Engineer: The target is nicotinamide N-methyltransferase from Cordycipitaceae: MSYAELFESILEPEIEDADEETFWLYSQPHPSSDLGFVDPRAASVEVRVGGTDFTVHQSPGVLSSDRAGGTTGAVLWKISPVFADWLAAPTNFLFSRSLLGADSAVLELGCGVSPLNALALAPRVASHTLTDQAYVRRLIRRNIDDGVASLARKSSKHRPAGRISFETLDWETDATPPAPGGFDAVLAVDCVYNAALVPPLVQTCADACRRRGAKRVHSGAAAA

The starting design is a 63-residue minibinder: MSEEEKKEEIYRELIKEFKKLKLETKALDIPAKKNGRIIAILLIAANEDGKIAIFFKTIEIEE

This is the structural model for those sequences.
Amino acid sequence: MSYAELFESILEPEIEDADEETFWLYSQPHPSSDLGFVDPRAASVEVRVGGTDFTVHQSPGVLSSDRAGGTTGAVLWKISPVFADWLAAPTNFLFSRSLLGADSAVLELGCGVSPLNALALAPRVASHTLTDQAYVRRLIRRNIDDGVASLARKSSKHRPAGRISFETLDWETDATPPAPGGFDAVLAVDCVYNAALVPPLVQTCADACRRRGAKRVHSGAAAA
Amino acid sequence: MSEEEKKEEIYRELIKEFKKLKLETKALDIPAKKNGRIIAILLIAANEDGKIAIFFKTIEIEE
Repeated sequence: MSYAELFESILEPEIEDADEETFWLYSQPHPSSDLGFVDPRAASVEVRVGGTDFTVHQSPGVLSSDRAGGTTGAVLWKISPVFADWLAAPTNFLFSRSLLGADSAVLELGCGVSPLNALALAPRVASHTLTDQAYVRRLIRRNIDDGVASLARKSSKHRPAGRISFETLDWETDATPPAPGGFDAVLAVDCVYNAALVPPLVQTCADACRRRGAKRVHSGAAAA
Repeated sequence: MSEEEKKEEIYRELIKEFKKLKLETKALDIPAKKNGRIIAILLIAANEDGKIAIFFKTIEIEE
């Protein structure tokens, strides 16, 4: 099955007009609040993803700081384990439609302190590069190590999960982390809080997926 | 600008930027919480090589 047939098999229609799609979505009858945090004052939270229990260490003190660029990644959002559990589902269309597989490289933007998406995908992909600002580095590294240990205890006879790593990434100033054939997927889970950051975010996604040596597609190109 | 207006603007701009790069873009509703009270929006953009960007936004819905 070709890529076009695989993507078309996702039943939703292609979005033609951003204003129409946005109007449709935001005119639905729904509450006006985010899900919020799991427990923003705790030093750690316990969550279950893909049948495995994980501890996520977090920094309530950093959440309340005045850091430029925001600090909401310092604690775990309620949606994070939900999305990770969706990724972990055995029948997830990303895998059943062969969009991702055992040789896939995944980049994640705005991971905060949470390695949960990487832990959910690790049994089924080759690598997962988590990225955020430097302030999360100590905690995300600890949470990766703890999570990998938890996965290993559940394993009976198979090899270790795919590699999980963390790098800092500033969408406006940094080149994307290297991947020989480009990343097969880029995940951005509720990580953009300012519309001014959308153009550099989208350019980062495009660059991360581009094969090295291919002509760069400029984000300013007219769609006409 | 209210928090709701900011989220709406970000969503609109994401789609516009994907279309500027000629990426095929779809939105999917998925249950984000047990009992279906929360809808998550999965915005998927794909290039010609089948590489994908996945953006995940939340909208809480009461039943």

Where does it sit?

Analyst: Its third strand pairs with the target's backbone from Asp184 to Asp190, and its first with target Ile15. Its helix lies against the target helices bearing Tyr26 and Val202. Every structure and binding effect here is computed, not measured.

Engineer: Binder loop residue Glu60 touches target Pro31 and hydrogen-bonds to Ser33. What would you anticipate from E60M?

Analyst: Essentially no predicted change. Methionine rests against target Pro31, Ser33 and Asp34, perhaps offsetting the lost hydrogen bond. The starting sequence remains the working design.

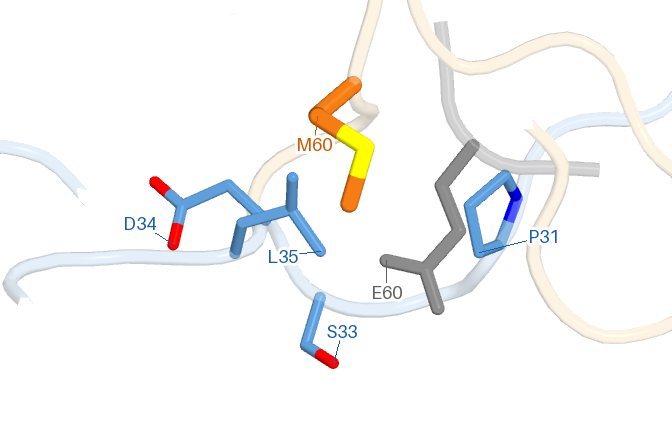
E60M beside target Pro31, Ser33 and Asp34, with the old side chain gray, the new orange and target residues blue. Here and below, any dashes link polar atoms that lie close in one sampled model; the discussion ignores those that don't recur across predictions.

Engineer: In the binder's strands, Leu28 contacts target Ile10, Glu12 and Phe93, while Leu43 grazes target Ile15. Will L28Y+L43Y engage the target more strongly?

Analyst: No, less strongly, by prediction. Tyr28 meets target Leu11 instead, and Tyr43 has no steady partner. The rings may be too bulky, though neither can be blamed alone.

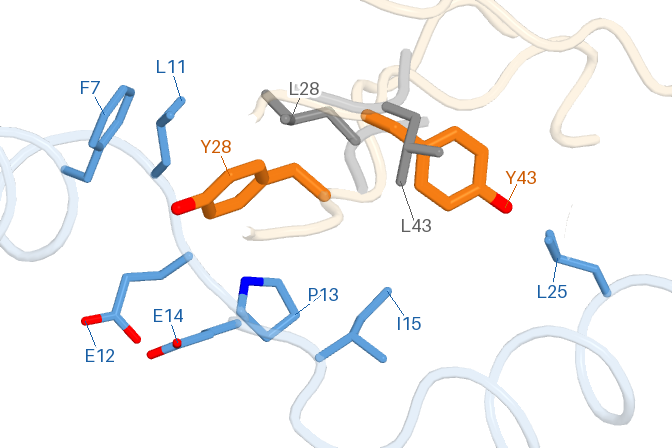
L28Y+L43Y near target Leu11, Glu12 and Ile15.

Engineer: The binder's helical Phe18 touches target Val202, and its Ala27 skims target Glu12, Ile15 and Glu21. Does binding survive F18R+A27S intact?

Analyst: No, it is predicted to weaken. Ser27 hydrogen-bonds to target Glu12, but Arg18 hardly reaches Val202, and salt bridges to target Glu14 and Asp34 disappear. Charge probably suits that nonpolar patch poorly.

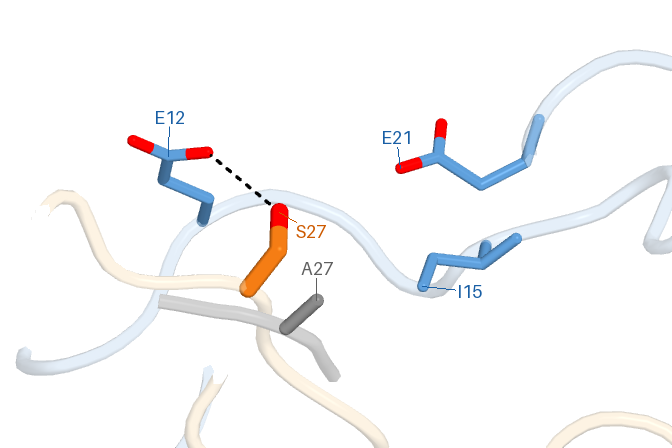
A27S among target Glu12, Ile15 and Glu21.

Engineer: Glu9 in the binder's helix rests on target Ala195. Any binding benefit from E9Y?

Analyst: No predicted benefit, no harm. Tyrosine meets the same alanine, apparently finding nothing more for its ring to cover.

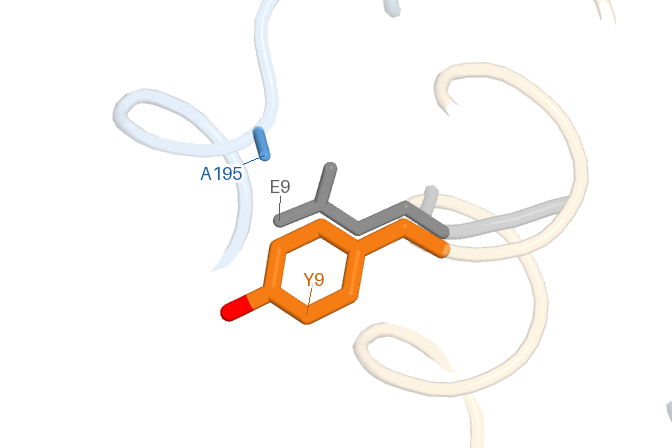
E9Y beside target Ala195.

Engineer: Binder Lys7 bonds with target Tyr26 and Asp34, Leu21 touches target Val202 and Val217 through Ser219, and Glu24 meets target Phe7 and Glu14. What would you expect from K7E+L21V+E24P?

Analyst: Essentially unchanged computed binding. Glu7 loses both bonds, Val21 touches target Val202 and Ala206, and Pro24 keeps target Glu14. Removing an acid beside Glu14 may balance the losses.

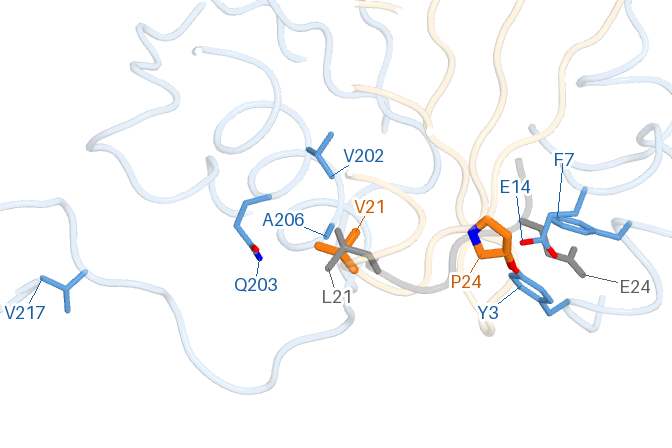
L21V+E24P with target Glu14, Val202 and Ala206.

Engineer: Binder loop residue Leu23 grazes target Glu14. On the strands, Leu28 contacts target Ile10, Glu12 and Phe93, and Leu42 target Phe83, Trp86 and Phe93. Will L23F+L28I+L42I bind more strongly?

Analyst: Yes, more strongly in the prediction, so this becomes the working design. Phe23 reaches target Ala206 and Cys209, Ile28 keeps the same partners, and Ile42 retains only Trp86. Binder Phe18 also gains target Cys205. Better nonpolar coverage of that target helix may explain it, but no replacement is isolated.

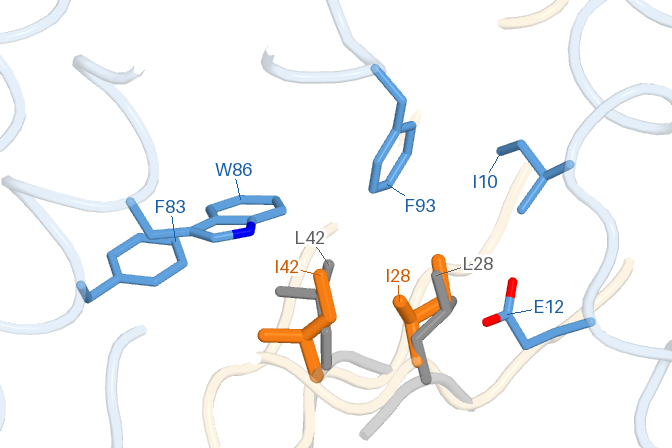
L28I+L42I with target Ile10, Glu12, Phe83, Trp86 and Phe93.

Engineer: Ile61, in the binder's tail, only brushes target His30. Does binding survive I61S intact?

Analyst: Yes, and it is predicted to improve, so Ser61 stays. It merely skims target His30, Pro31 and Ser33, which explains little, although a polar residue may suit an exposed tail. Binder Phe56, Lys57 and Thr58 recover bonds to target Asp190 seen in the starting design.

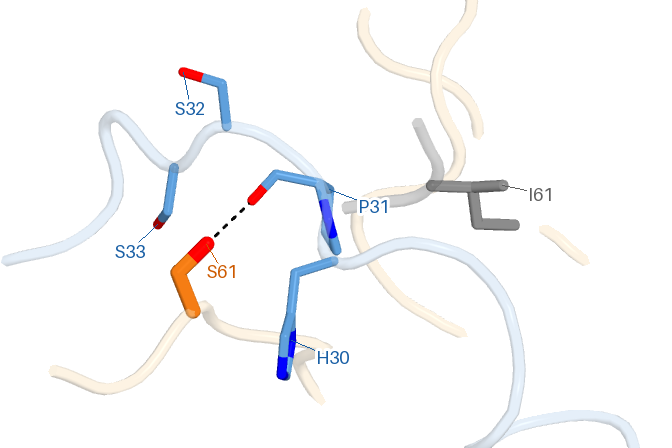
I61S near target His30, Pro31 and Ser33.

Engineer: Glu24, on the binder's first strand, touches target Phe7 and the like-charged Glu14. Any benefit from E24K?

Analyst: Neither benefit nor harm is predicted. Lys24 forms a salt bridge with Glu14, but binder Lys26 loses its hold on Phe7, possibly cancelling the gain.

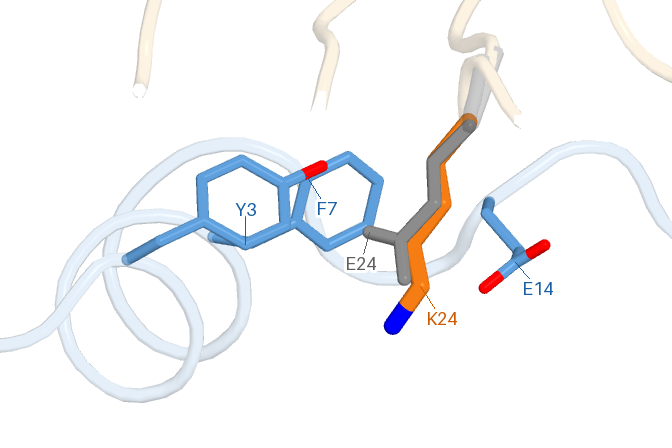
E24K with target Tyr3, Phe7 and Glu14.

Engineer: Binder loop residue Ile59 leans on target Leu25. What would you anticipate from I59L?

Analyst: Essentially no change in modelled binding. Leucine adds target Tyr26, but these similar side chains seem interchangeable here.

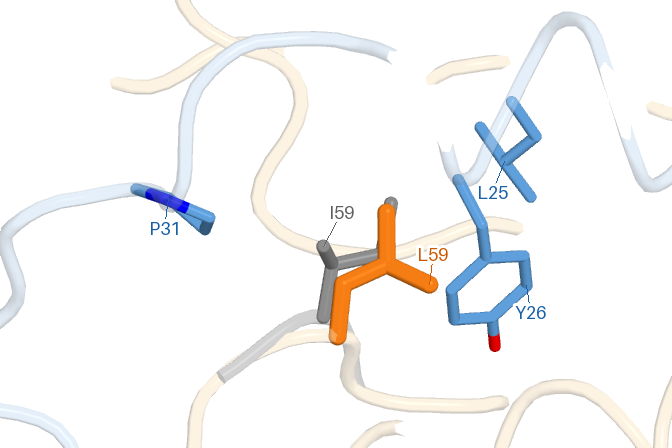
I59L beside target Leu25 and Tyr26.

Engineer: In the binder's helix, Glu17 contacts target Val198, Pro199 and Val202, and Phe18 target Val202 and Cys205. Will E17I+F18V engage more strongly?

Analyst: No, less strongly, as computed. Ile17 keeps the same partners, while Val18 loses Cys205. Both variants that remove Phe18 decline, suggesting its large ring matters, though each carries another replacement.

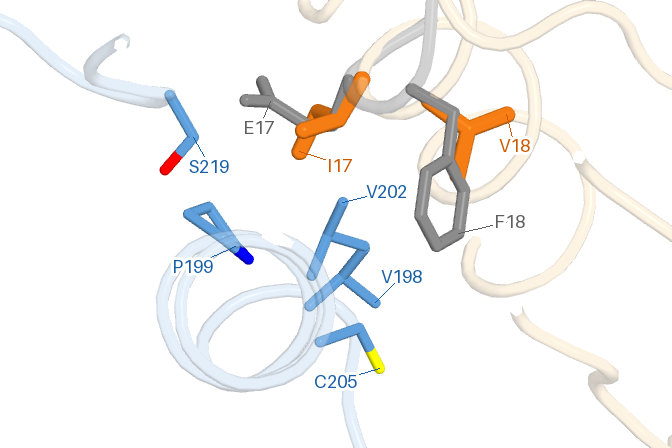
E17I+F18V with target Val198, Pro199, Val202 and Cys205.

Engineer: Binder Phe23 sits on target Ala206. Ala27 skims target Glu12, Ile15 and Glu21, and loop residue Arg37 grazes target Pro31. Does binding survive F23M+A27Y+R37S intact?

Analyst: No, predicted binding weakens. Met23 keeps Ala206, Tyr27 meets target Glu21 and Trp24, and Ser37 settles on Pro31. These contacts don't explain the decline.

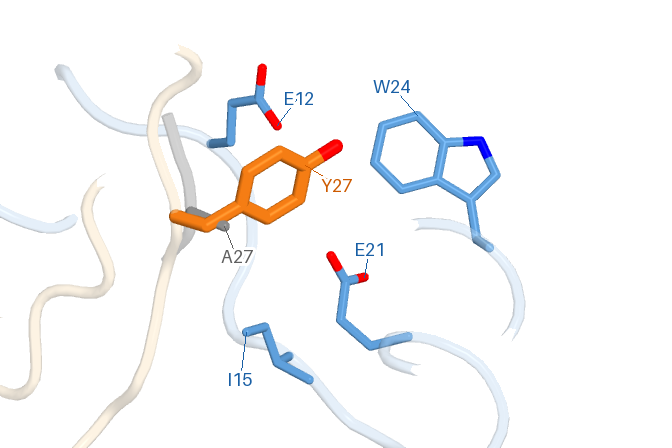
A27Y near target Glu21 and Trp24.

Engineer: On the binder's third strand, Ile52 touches target Ala185 and pairs with the backbone of Asp184 and Val186. Binder Lys57 forms a salt bridge with target Asp190. Any benefit from I52L+K57L?

Analyst: Yes, a predicted benefit, and both join the working design. Leu52 keeps those contacts and adds target Phe7. Leu57 gives up the salt bridge, while binder Thr58 gains a backbone hydrogen bond to Asp190. The extra packing may help, but the two replacements' effects can't be separated.

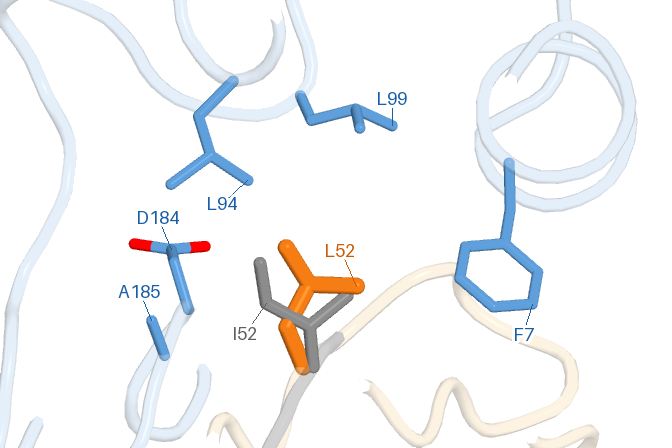
I52L with target Phe7, Asp184 and Ala185.

Engineer: Binder Leu21 contacts target Val202, Gln203 and Val217 through Ser219. Strand residue Asp29 grazes target Trp24, and Ile59 meets target Leu25, Tyr26 and His30. What would you expect from L21K+D29P+I59L?

Analyst: Essentially no predicted change. Lys21 trades packing for a hydrogen bond to Gln203, Pro29 has no steady contact, and Leu59 keeps the same partners. A new salt bridge from binder Lys34 to target Asp34 may compensate.

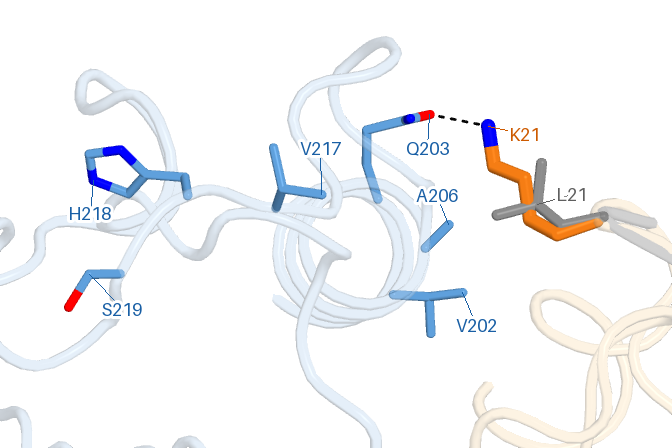
L21K near target Val202, Gln203 and His218.

Engineer: Lys26, on the binder's first strand, lies against target Phe7, Ile10, Glu12 and Pro13, hydrogen-bonding to the backbone of the first three. Will K26S engage more strongly?

Analyst: No, about as strongly, by prediction. Serine keeps the Glu12 bond and touches target Phe7 and Leu11, so lysine's length and charge appear dispensable.

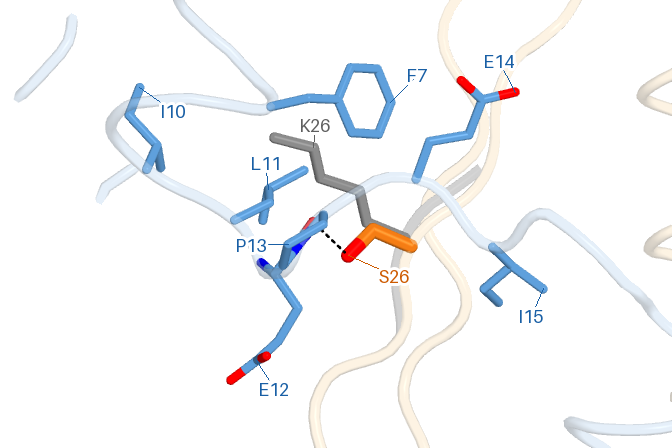
K26S with target Phe7, Leu11 and Glu12.

Engineer: Binder Glu24 touches target Phe7 and Glu14, near target Glu8, and loop residue Glu48 brushes target Ala4. Does binding survive E24K+E48K intact?

Analyst: Yes, intact but no stronger in the prediction. Lys24 touches Phe7 and Glu14 without a salt bridge, and Lys48 has no steady partner, so the new charges seem to go unused.

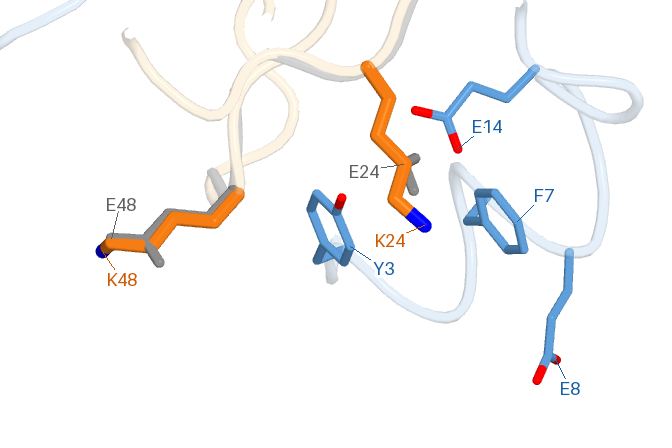
E24K+E48K with target Phe7, Glu8 and Glu14.

Engineer: Binder Glu24 still lies by target Phe7, Glu8 and Glu14. Any benefit from E24K alone in this working design?

Analyst: No computed benefit, no harm. Lys24 forms a salt bridge with Glu14 and a backbone hydrogen bond with target Tyr3. Every variant at this position is neutral, suggesting its charge matters little.

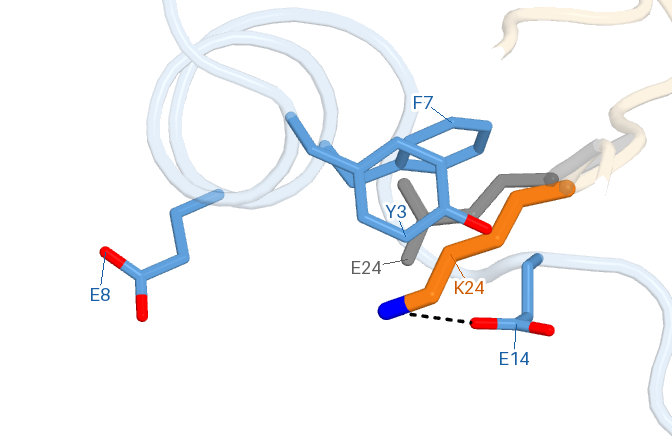
E24K among target Tyr3, Phe7, Glu8 and Glu14.

Engineer: Which design comes out best?

Analyst: The one carrying L23F+L28I+L42I+I52L+K57L+I61S, predicted to be far better than the start, with a confidently modelled interface: MSEEEKKEEIYRELIKEFKKLKFETKAIDIPAKKNGRIIAIILIAANEDGKLAIFFLTIESEE

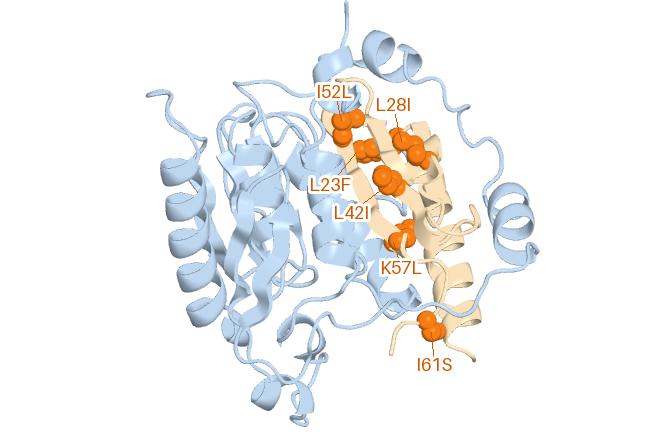
The final complex, with the target pale blue, the binder pale orange and replaced side chains as orange spheres.

Engineer: What does this target want from a binder?

Analyst: The predictions favor a nonpolar strand paired with target Asp184 through Asp190. Binder Leu52, Ile54, Phe55 and Phe56 cover target Phe7, Leu94, Leu201 and Phe83 respectively, while binder Thr58 hydrogen-bonds to Asp190. They also favor aromatic rings at binder positions 18 and 23 against target Val202, Cys205 and Ala206, aliphatic side chains at binder positions 28 and 42, and serine at 61. Of the gains, only that serine is isolated.

The predictions disfavor variants with a charged or small residue at binder position 18, or tyrosine at 27, 28 or 43, though that evidence comes from combined replacements. An added salt bridge at binder position 24 brings no predicted gain.